# Mutational analysis of a minibinder against an ArsR/SmtB family transcription factor

The target is an ArsR/SmtB family transcription factor from Arcanobacterium.

Target sequence: MSKTNENEEREQCDALAETAALFKALGSPKRLALVSLMTKKAMTVSELAQAANMAQPLASQHLKVLREAGIVTSIREGMSVRYELADHHVAHIVEDALLHTAEPHTHTSGTQPTNN

Starting minibinder sequence: GFAAAYREMNRLVNSVMNFEPNPGESLDDILRELEAKRERRAEYARQLRALRDEVAGSEVALSQYRFISSDLDIAGDLLAGFIEDARARIAAQ

Predicted structure:
């Protein structure tokens, strides 16, 4: 049957707005680096800062942005806090985006790159 | 006012969220530090509730209020767990 009822359209608009907010929170190279690191395992602020080569206060600030956006959650491990991605969907999105941007930009014409 | 309180509360929250025991620090010193943070968090939670009416007229302040309120709750839960773990380790010595 038709998919034109107003409730479905409103729900789709809300979902698009939430998805746009997700991409806005991910729209920082530094935050993408942190997310990419957390795709493999939960990490402390110290581990994330070191692996991303950034000062710990800056890493903590970016983690706060990611946490407020619902992208990461904190986990207590004894007397330490580790951060992990809230779900594996964000991990797949970031991993696929990184793979996409790493692909060579070649044209089927086979010509040499011009001086651009 | 609220802005100054918000900054101080965030400093405490960040110290809890980034907490890692110093390897050379004794468990007793760690426990004292954690208990002091828990007392301060509880005081900030009370202070925040008293500031609720002051933020009602500003969407920015209200948003900050909601975030810091949630963060103080998270910090409280973390501190309770940290303290329980520290006490268990002391008892096992």
């Amino acid at each position: 049957m038709s998919k034109t009822n107003e409730n479905e359209e409103r729900e789709q608009c809300d979902a698009l707005a939430e998805t746009a907010a997700l991409f806005k929170a991910l729209g920082s190279p530094k935050r993408l680096a942190l997310v990419s690191l957390m795709t493999k395992k939960a990490m402390t602020v110290s581990e994330l800062a070191q692996a991303a080569n950034m000062a710990q206060p800056l890493a903590s600030q970016h983690l706060k942005v990611l946490r407020e956006a619902g992208i990461v959650t904190s986990i207590r491990e004894g007397m330490s806090v580790r951060y992990e991605l809230a779900d594996h969907h964000v991990a797949h999105i970031v991993e696929d985006a990184l793979l996409h941007t790493a692909e060579p930009h070649t044209h089927t014409s086979g010509t040499q790159p011009t001086n651009n | 006012g609220f802005a100054a309180a918000y900054r101080e509360m965030n400093r405490l929250v960040n110290s809890v969220m980034n907490f890692e025991p110093n390897p050379g620090e004794s468990l007793d010193d760690i426990l004292r530090e954690l208990e002091a943070k828990r007392e301060r968090r509880a005081e900030y939670a009370r202070q925040l509730r008293a500031l609720r009416d002051e933020v009602a007229g500003s969407e920015v302040a209200l948003s900050q209020y909601r975030f810091i309120s949630s963060d103080l709750d998270i910090a409280g839960d973390l501190l309770a767990g940290f303290i329980e773990d520290a006490r268990a380790r002391i008892a096992a010595q």

All structures and effects on binding described here are computed from predicted interfaces, and none is measured.

## N18D+E20K+L27Y

When binding is evaluated for N18D+E20K+L27Y, it is predicted to be neither helped nor hurt. The binder's Asp18, like the similarly shaped Asn18, rests against target Val45 and hydrogen bonds to Ser60. In the adjoining loop, Lys20 gives up the hydrogen bonds that Glu20 makes to target Thr44 and Ser46, while Tyr27 in helix 2 reaches target Met79 more fully than leucine does. Loss and gain may cancel. The starting design remains the current lead.

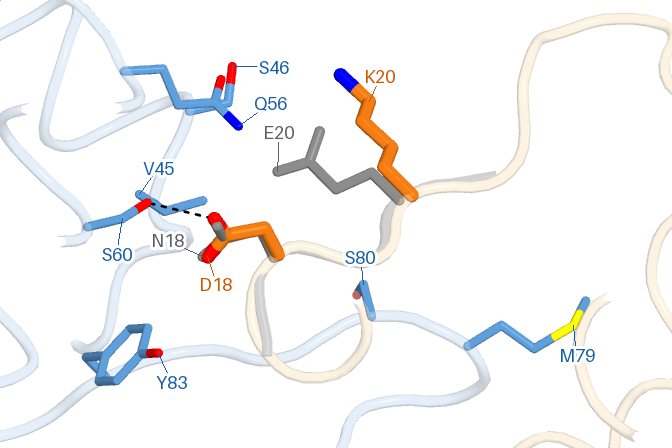
N18D and E20K near target Val45, Ser46 and Ser60, with old side chains in gray, new ones in orange and target residues in blue. These views use one predicted model apiece and draw its polar contacts as dashes; a bond that most other predictions lack is treated as absent in the text.

## M17Q+N18Y

Placed in the current lead, M17Q+N18Y shifts predicted binding very unfavorably. In binder helix 1, Met17 lies against target Arg67 and forms a backbone hydrogen bond with Tyr83, and Asn18 engages target Val45 and Ser60. The mutant cannot be placed reliably on the target. Glutamine may be too polar for the first site, or tyrosine too bulky for the second, and both are discarded.

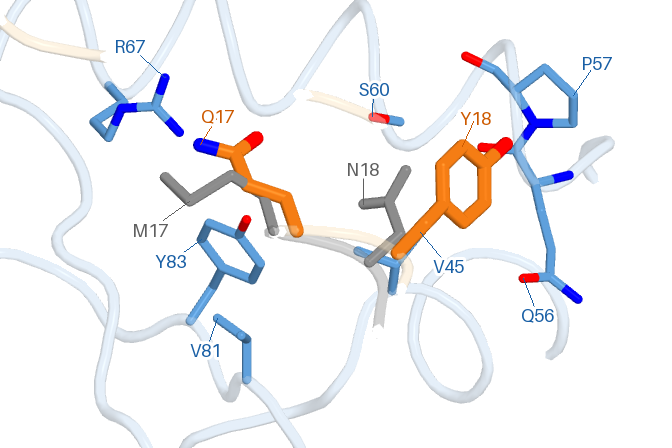
M17Q and N18Y with target Val45, Ser60, Arg67 and Tyr83.

## N14K+L78F

What N14K+L78F produces is weaker predicted binding. Binder residue 14 only grazes target Ser60, whether asparagine or lysine. In helix 3, Phe78 keeps the contacts of Leu78 with target Arg76 and Val81 and extends to Ser74 and Ile75, while binder Glu20 settles against target Thr44. These added contacts do not explain the decline, and the current lead is kept.

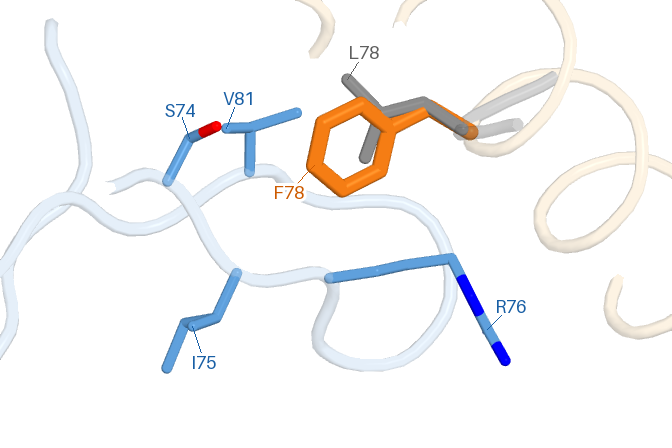
L78F with target Ser74, Ile75, Arg76 and Val81.

## M17F+S70R

Evaluation of M17F+S70R predicts that it helps binding. Where the binder's Met17 has side-chain packing with target Arg67 and a backbone hydrogen bond to Tyr83, Phe17 fits against Arg67, Ser74 and Tyr83 together. A flat, rigid ring plausibly suits a surface formed by an arginine and a tyrosine. In helix 3, Ser70 has no consistent partner, and Arg70 merely brushes target Arg67 and Glu68. The contacts point toward Phe17, although the mutations are not tested separately. This mutant becomes the current lead.

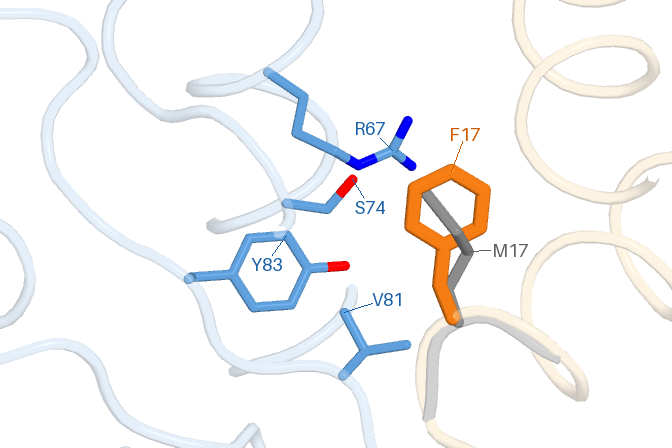
M17F with target Arg67, Ser74, Val81 and Tyr83.

## N14W+P21M+G81R

Introducing N14W+P21M+G81R moves predicted binding sharply in the unfavorable direction. In the current lead, Asn14 has no stable target contact, the loop residue Pro21 lies against target Met79, and Gly81 in helix 3 skims target Arg76 and Gly78. No dependable bound arrangement emerges for the mutant. Arg81 could crowd and repel target Arg76, but the bulk of Trp14 or a loop loosened by losing its proline could also contribute. None is retained.

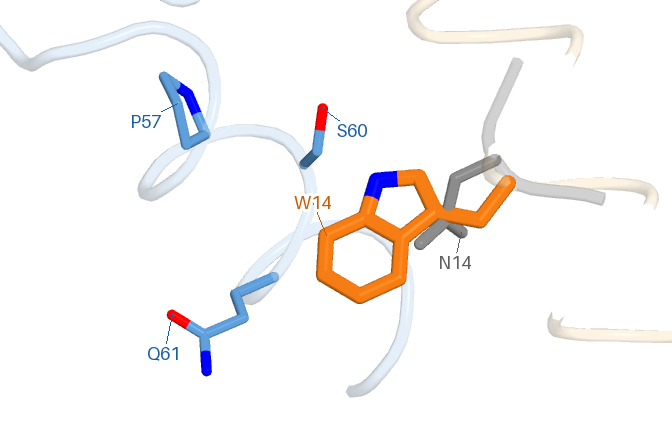
N14W with target Pro57, Ser60 and Gln61.

## L27F+L78E

The predicted result of L27F+L78E is much weaker binding. The binder's Leu27 is marginal to target Met79, whereas Leu78 sits against target Arg76 and Val81, and the mutant's position on the target is uncertain. Because an aromatic residue at 27 is tolerated in N18D+E20K+L27Y, suspicion falls on Glu78. It would put a charge against nonpolar Val81, a cost that nearby Arg76 may not repay. The current lead stands.

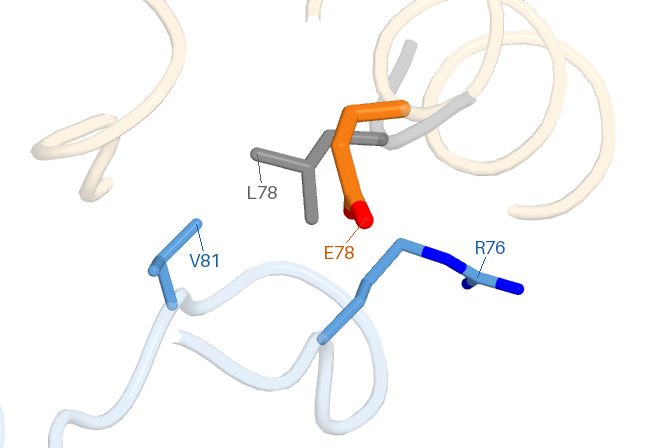
L78E with target Arg76 and Val81.

## F67N+F82Y

On evaluation, F67N+F82Y is predicted to hurt binding severely. The binder's Phe67 leans on target Glu68, which the smaller Asn67 scarcely reaches. Further along helix 3, Phe82 covers target Arg76, Met79, Ser80 and Val81, and Tyr82 keeps all but Val81. Nonpolar packing thus recedes at both sites, and the tyrosine hydroxyl may be difficult to accommodate. Neither mutation is adopted.

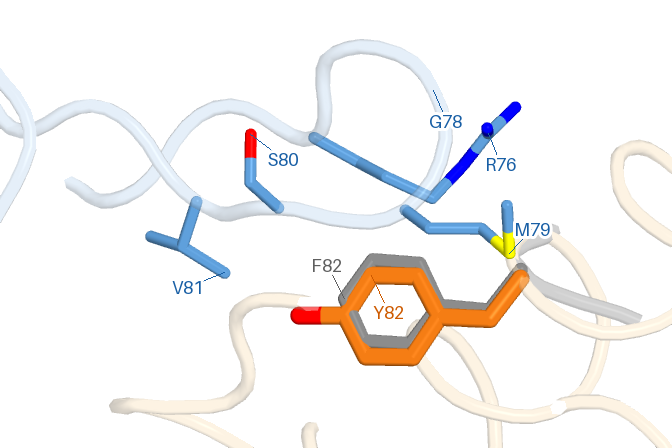
F82Y with target Arg76, Met79, Ser80 and Val81.

## F82L+A86V

In the current lead, F82L+A86V leaves predicted binding about where it was. The binder's Leu82 reaches the same target residues as Phe82, suggesting that an aromatic ring is dispensable here. Val86 presses on target Met79, which Ala86 only grazes. Elsewhere, binder Phe19 gains a main-chain hydrogen bond with target Val81, Glu20 meets target Thr44, and Leu27 gains contact with Met79 as Asp85 loses it. The rearrangement brings no net advantage and is not carried forward.

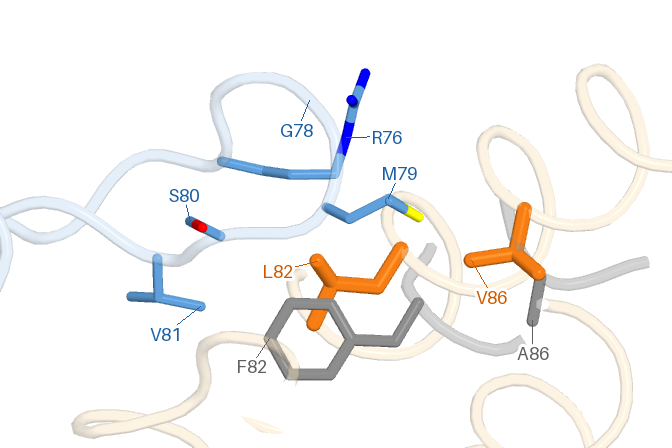
F82L and A86V with target Arg76, Met79, Ser80 and Val81.

## F82K+D85E

What F82K+D85E yields is far weaker predicted binding. The binder's Phe82 and Asp85 both lie against the target loop carrying Met79, with Asp85 also touching Gly78, and the mutant has no reliable docked structure. Lysine is the likelier cause, since it brings a positive charge next to target Arg76 at a site that accepts nonpolar phenylalanine and leucine. Glu85 only lengthens an existing acid. The pair is set aside.

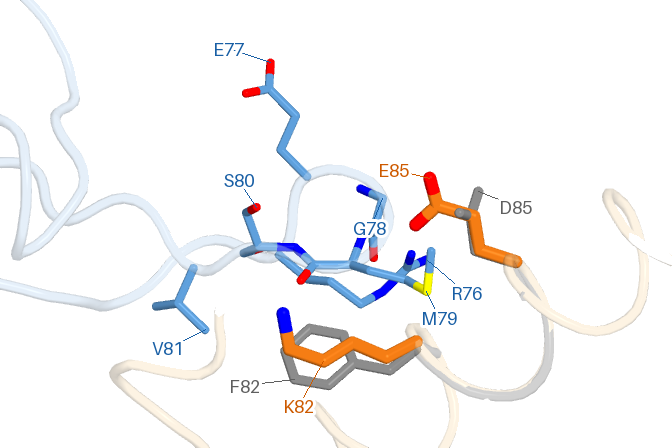
F82K and D85E, overlaid on the earlier design's pose, with target Arg76, Gly78, Met79 and Val81.

## L78W+F82Y+D85Q

Binding is computed to suffer greatly with L78W+F82Y+D85Q. Binder Leu78, Phe82 and Asp85 occupy successive turns of helix 3, facing the target segment from Arg76 to Val81, and the mutant's binding mode is unresolved. Enlarging both hydrophobic residues may overfill this surface, while Gln85 removes a negative charge near target Arg76. Their shares cannot be separated, and the current lead is unchanged.

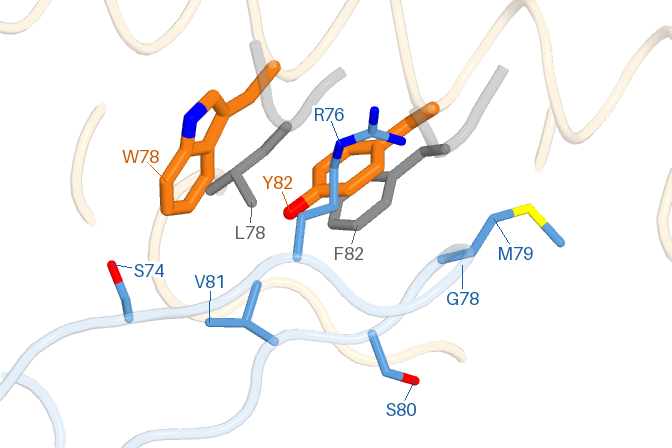
L78W and F82Y with target Ser74, Arg76, Met79 and Val81.

## N10A+I30V+F67L

Added to the current lead, N10A+I30V+F67L shifts predicted binding unfavorably. In binder helix 1, Ala10 cannot make the hydrogen bond that Asn10 forms with target Lys64. In helix 2, Val30 retains only a faint version of the contact between Ile30 and target Met79. Leu67 still meets target Glu68, as Phe67 does. Every side chain shrinks, so small losses may accumulate, and the mutant is dropped.

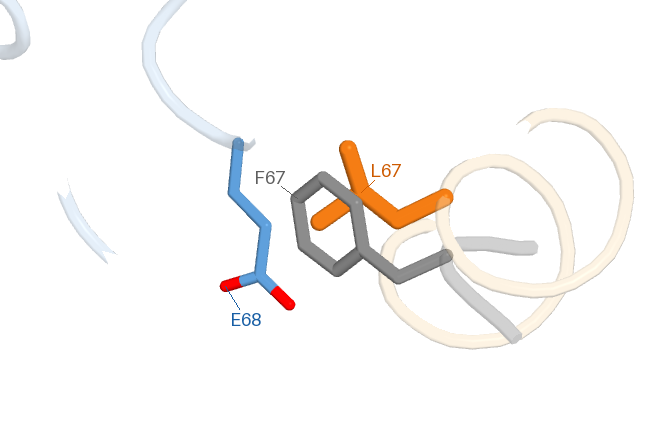
F67L with target Glu68.

## F17E+E20H

With F17E+E20H, the prediction is for much weaker binding. The binder's Glu17 forms a salt bridge with target Arg67 and a hydrogen bond with Tyr83, replacing the ring that covers these residues and Ser74. His20 loses the hydrogen bond from Glu20 to target Ser46 and only brushes Met79. Since that bond is also lost in N18D+E20K+L27Y without net harm, the likelier reading is that polar pairing at 17 cannot replace aromatic packing. The current lead is retained.

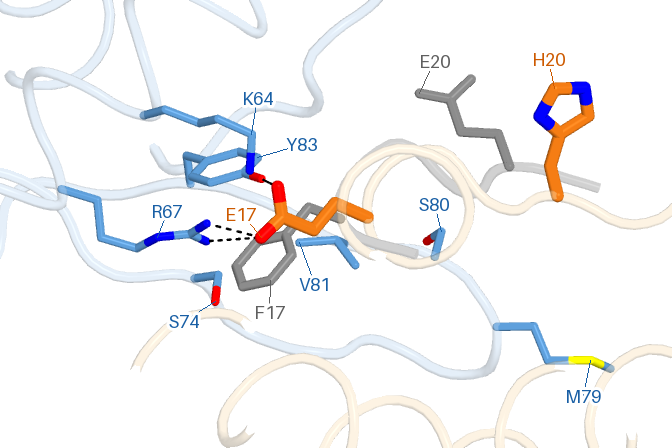
F17E and E20H with target Arg67, Ser74, Met79 and Tyr83.

## P21S+F67Y

Assessed for binding, P21S+F67Y is predicted to be detrimental. Binder Ser21 trades the packing of Pro21 on target Met79 for a main-chain hydrogen bond to it, while Tyr67 preserves the contact with target Glu68. Binder Phe19 gains a backbone bond to target Val81, and Glu20 gains contact with Thr44 and a bond to the Ser46 backbone. However, binder Asp85 parts from target Gly78 and Met79. The new bonds may not offset the reduced cover of the target loop, and the mutations are not kept.

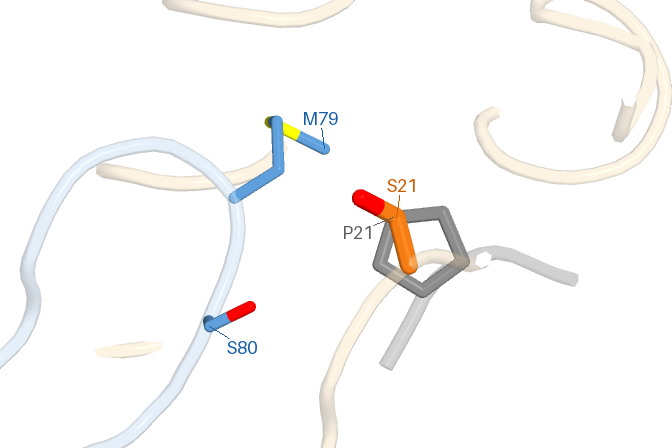
P21S with target Met79 and Ser80.

## G81A+F82I

Once in the current lead, G81A+F82I turns predicted binding strongly for the worse. The binder's Gly81 lies at the edge of target Arg76 and Gly78, beside the broad contact made by Phe82, and the mutant cannot be positioned with confidence. Even a methyl group at 81 may obstruct close approach. Alternatively, isoleucine, which branches nearer the backbone than leucine, may fit poorly at 82. Both are discarded.

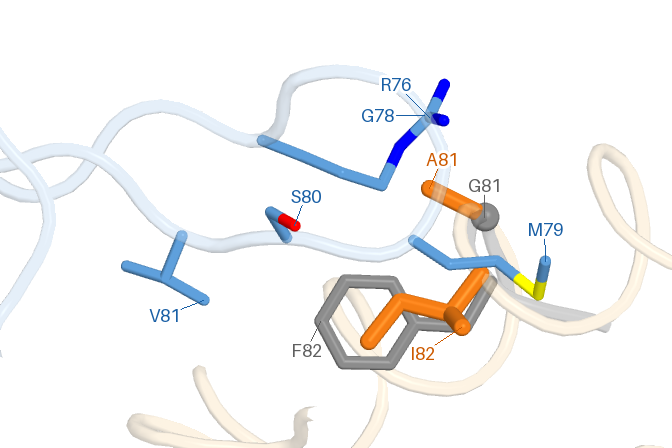
G81A and F82I, overlaid on the earlier design's pose, with target Arg76, Gly78, Met79 and Val81.

## F17L+A86E

What F17L+A86E gives is a large drop in predicted binding. The binder's Leu17 makes only glancing contact with target Arg67, Ser74 and Tyr83, where Phe17 packs, and with Val45 and Val81. Hydrophobicity alone therefore seems insufficient here. Glu86 remains peripheral to target Met79, like alanine, but binder Asp85 and Arg89 both lose Met79, and Asp85 also leaves target Gly78. With packing eroded in both regions, the current lead stays.

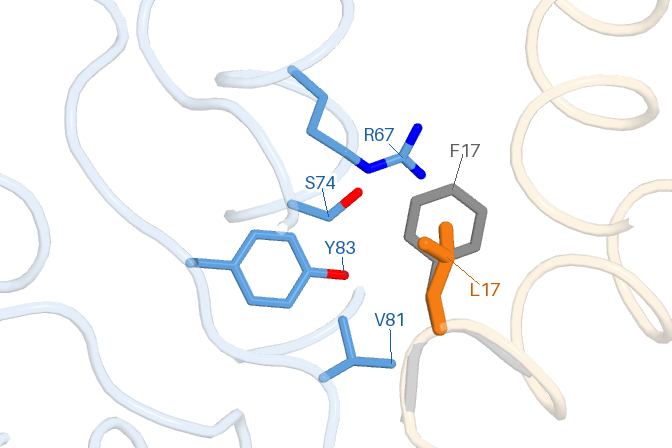
F17L with target Arg67, Ser74, Val81 and Tyr83.

## F19I+I74Y

Evaluation predicts that F19I+I74Y harms binding substantially. In the binder loop, Phe19 rests on target Met79, whereas Ile19 only skims Met79, Ser80 and Val81. In helix 3, Tyr74 turns the slight contact of Ile74 with target Ser74 into packing and a hydrogen bond to its backbone. Binder Asp85 also gains a salt bridge with target Arg76. Yet binder Phe17 loses target Tyr83 and Arg89 loses Met79, suggesting that the new interactions come at the expense of established ones. The mutant is not pursued.

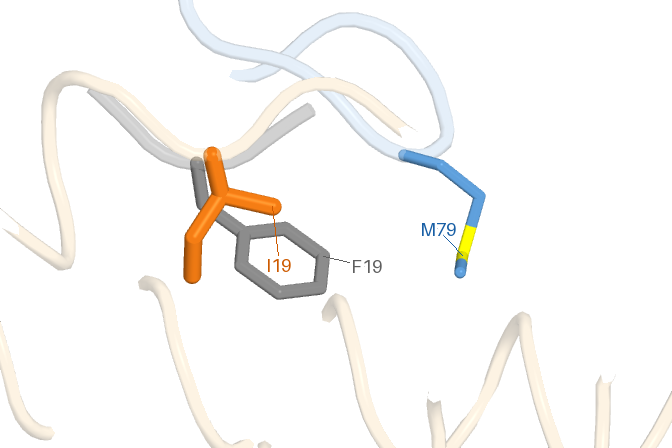
F19I with target Met79.

## D77E+F82L+D85E

Placed in the current lead, D77E+F82L+D85E shifts predicted binding favorably. Binder residue 77 has no persistent target contact as either acid. Leu82 keeps target Arg76 and Met79 but releases Ser80 and Val81. Glu85 preserves the contacts of Asp85 with target Gly78 and Met79 and adds a salt bridge to Arg76, presumably through its longer reach. Binder Phe19 also gains a main-chain bond to target Val81, Glu20 meets Thr44, and Leu78 extends to Ile75. As F82L+A86V is neutral, Glu85 is a plausible contributor, though it is never isolated. All three mutations are carried forward.

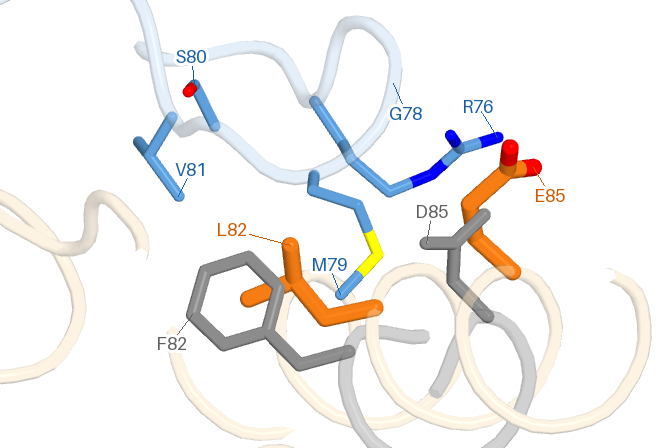
F82L and D85E with target Arg76, Gly78, Met79 and Val81.

## The resulting design and the preferences of the target

The best design overall carries M17F+S70R+D77E+F82L+D85E. It has a confidently modelled interface and is predicted to bind better than the starting design.

Final sequence: GFAAAYREMNRLVNSVFNFEPNPGESLDDILRELEAKRERRAEYARQLRALRDEVAGSEVALSQYRFISRDLDIAGELLAGLIEEARARIAAQ

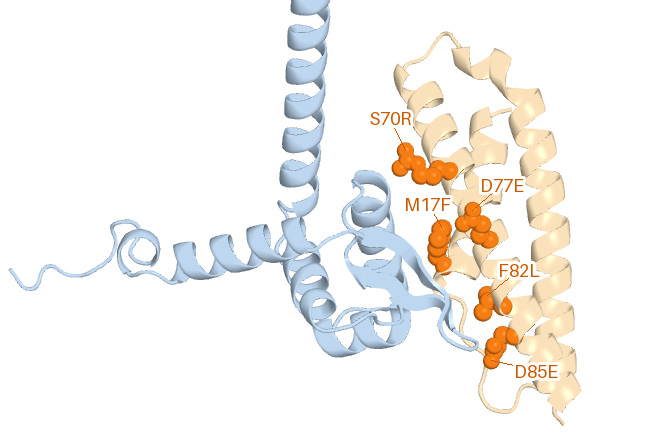
The whole final complex, with the target in pale blue, the binder in pale orange and side chains that differ from the start as orange spheres.

Around binder helix 1, the predictions favor an aromatic ring at 17 against target Arg67, Ser74 and Tyr83, and a compact polar residue at 18 to hydrogen bond with target Ser60. In the following loop, Phe19 pairs its backbone with target Val81 and Glu20 bonds to target Ser46, although position 20 appears more forgiving.

Along helix 3, they favor leucine at 78 and leucine or phenylalanine at 82 over the target's Arg76 region, glycine at 81, whose backbone bonds to Arg76, and glutamate at 85 to pair with that arginine. Binder Phe67 lies on target Glu68, and Asp71 forms a salt bridge with target Arg67 despite the like charge of Glu68 nearby. Target Met79 is best kept enclosed, here by binder Pro21, Ile30, Leu82, Glu85, Ala86 and Arg89.

The predictions disfavor mutants with glutamine, glutamate or leucine at 17, charge or extra bulk at 78, lysine, tyrosine or isoleucine at 82, any side chain tried at 81, or replacements for Pro21 and Phe67. Because every mutant combines mutations, these assignments remain inferences. Overall, new polar interactions appear to be favored only when the packing around binder residue 17 and target Met79 is preserved.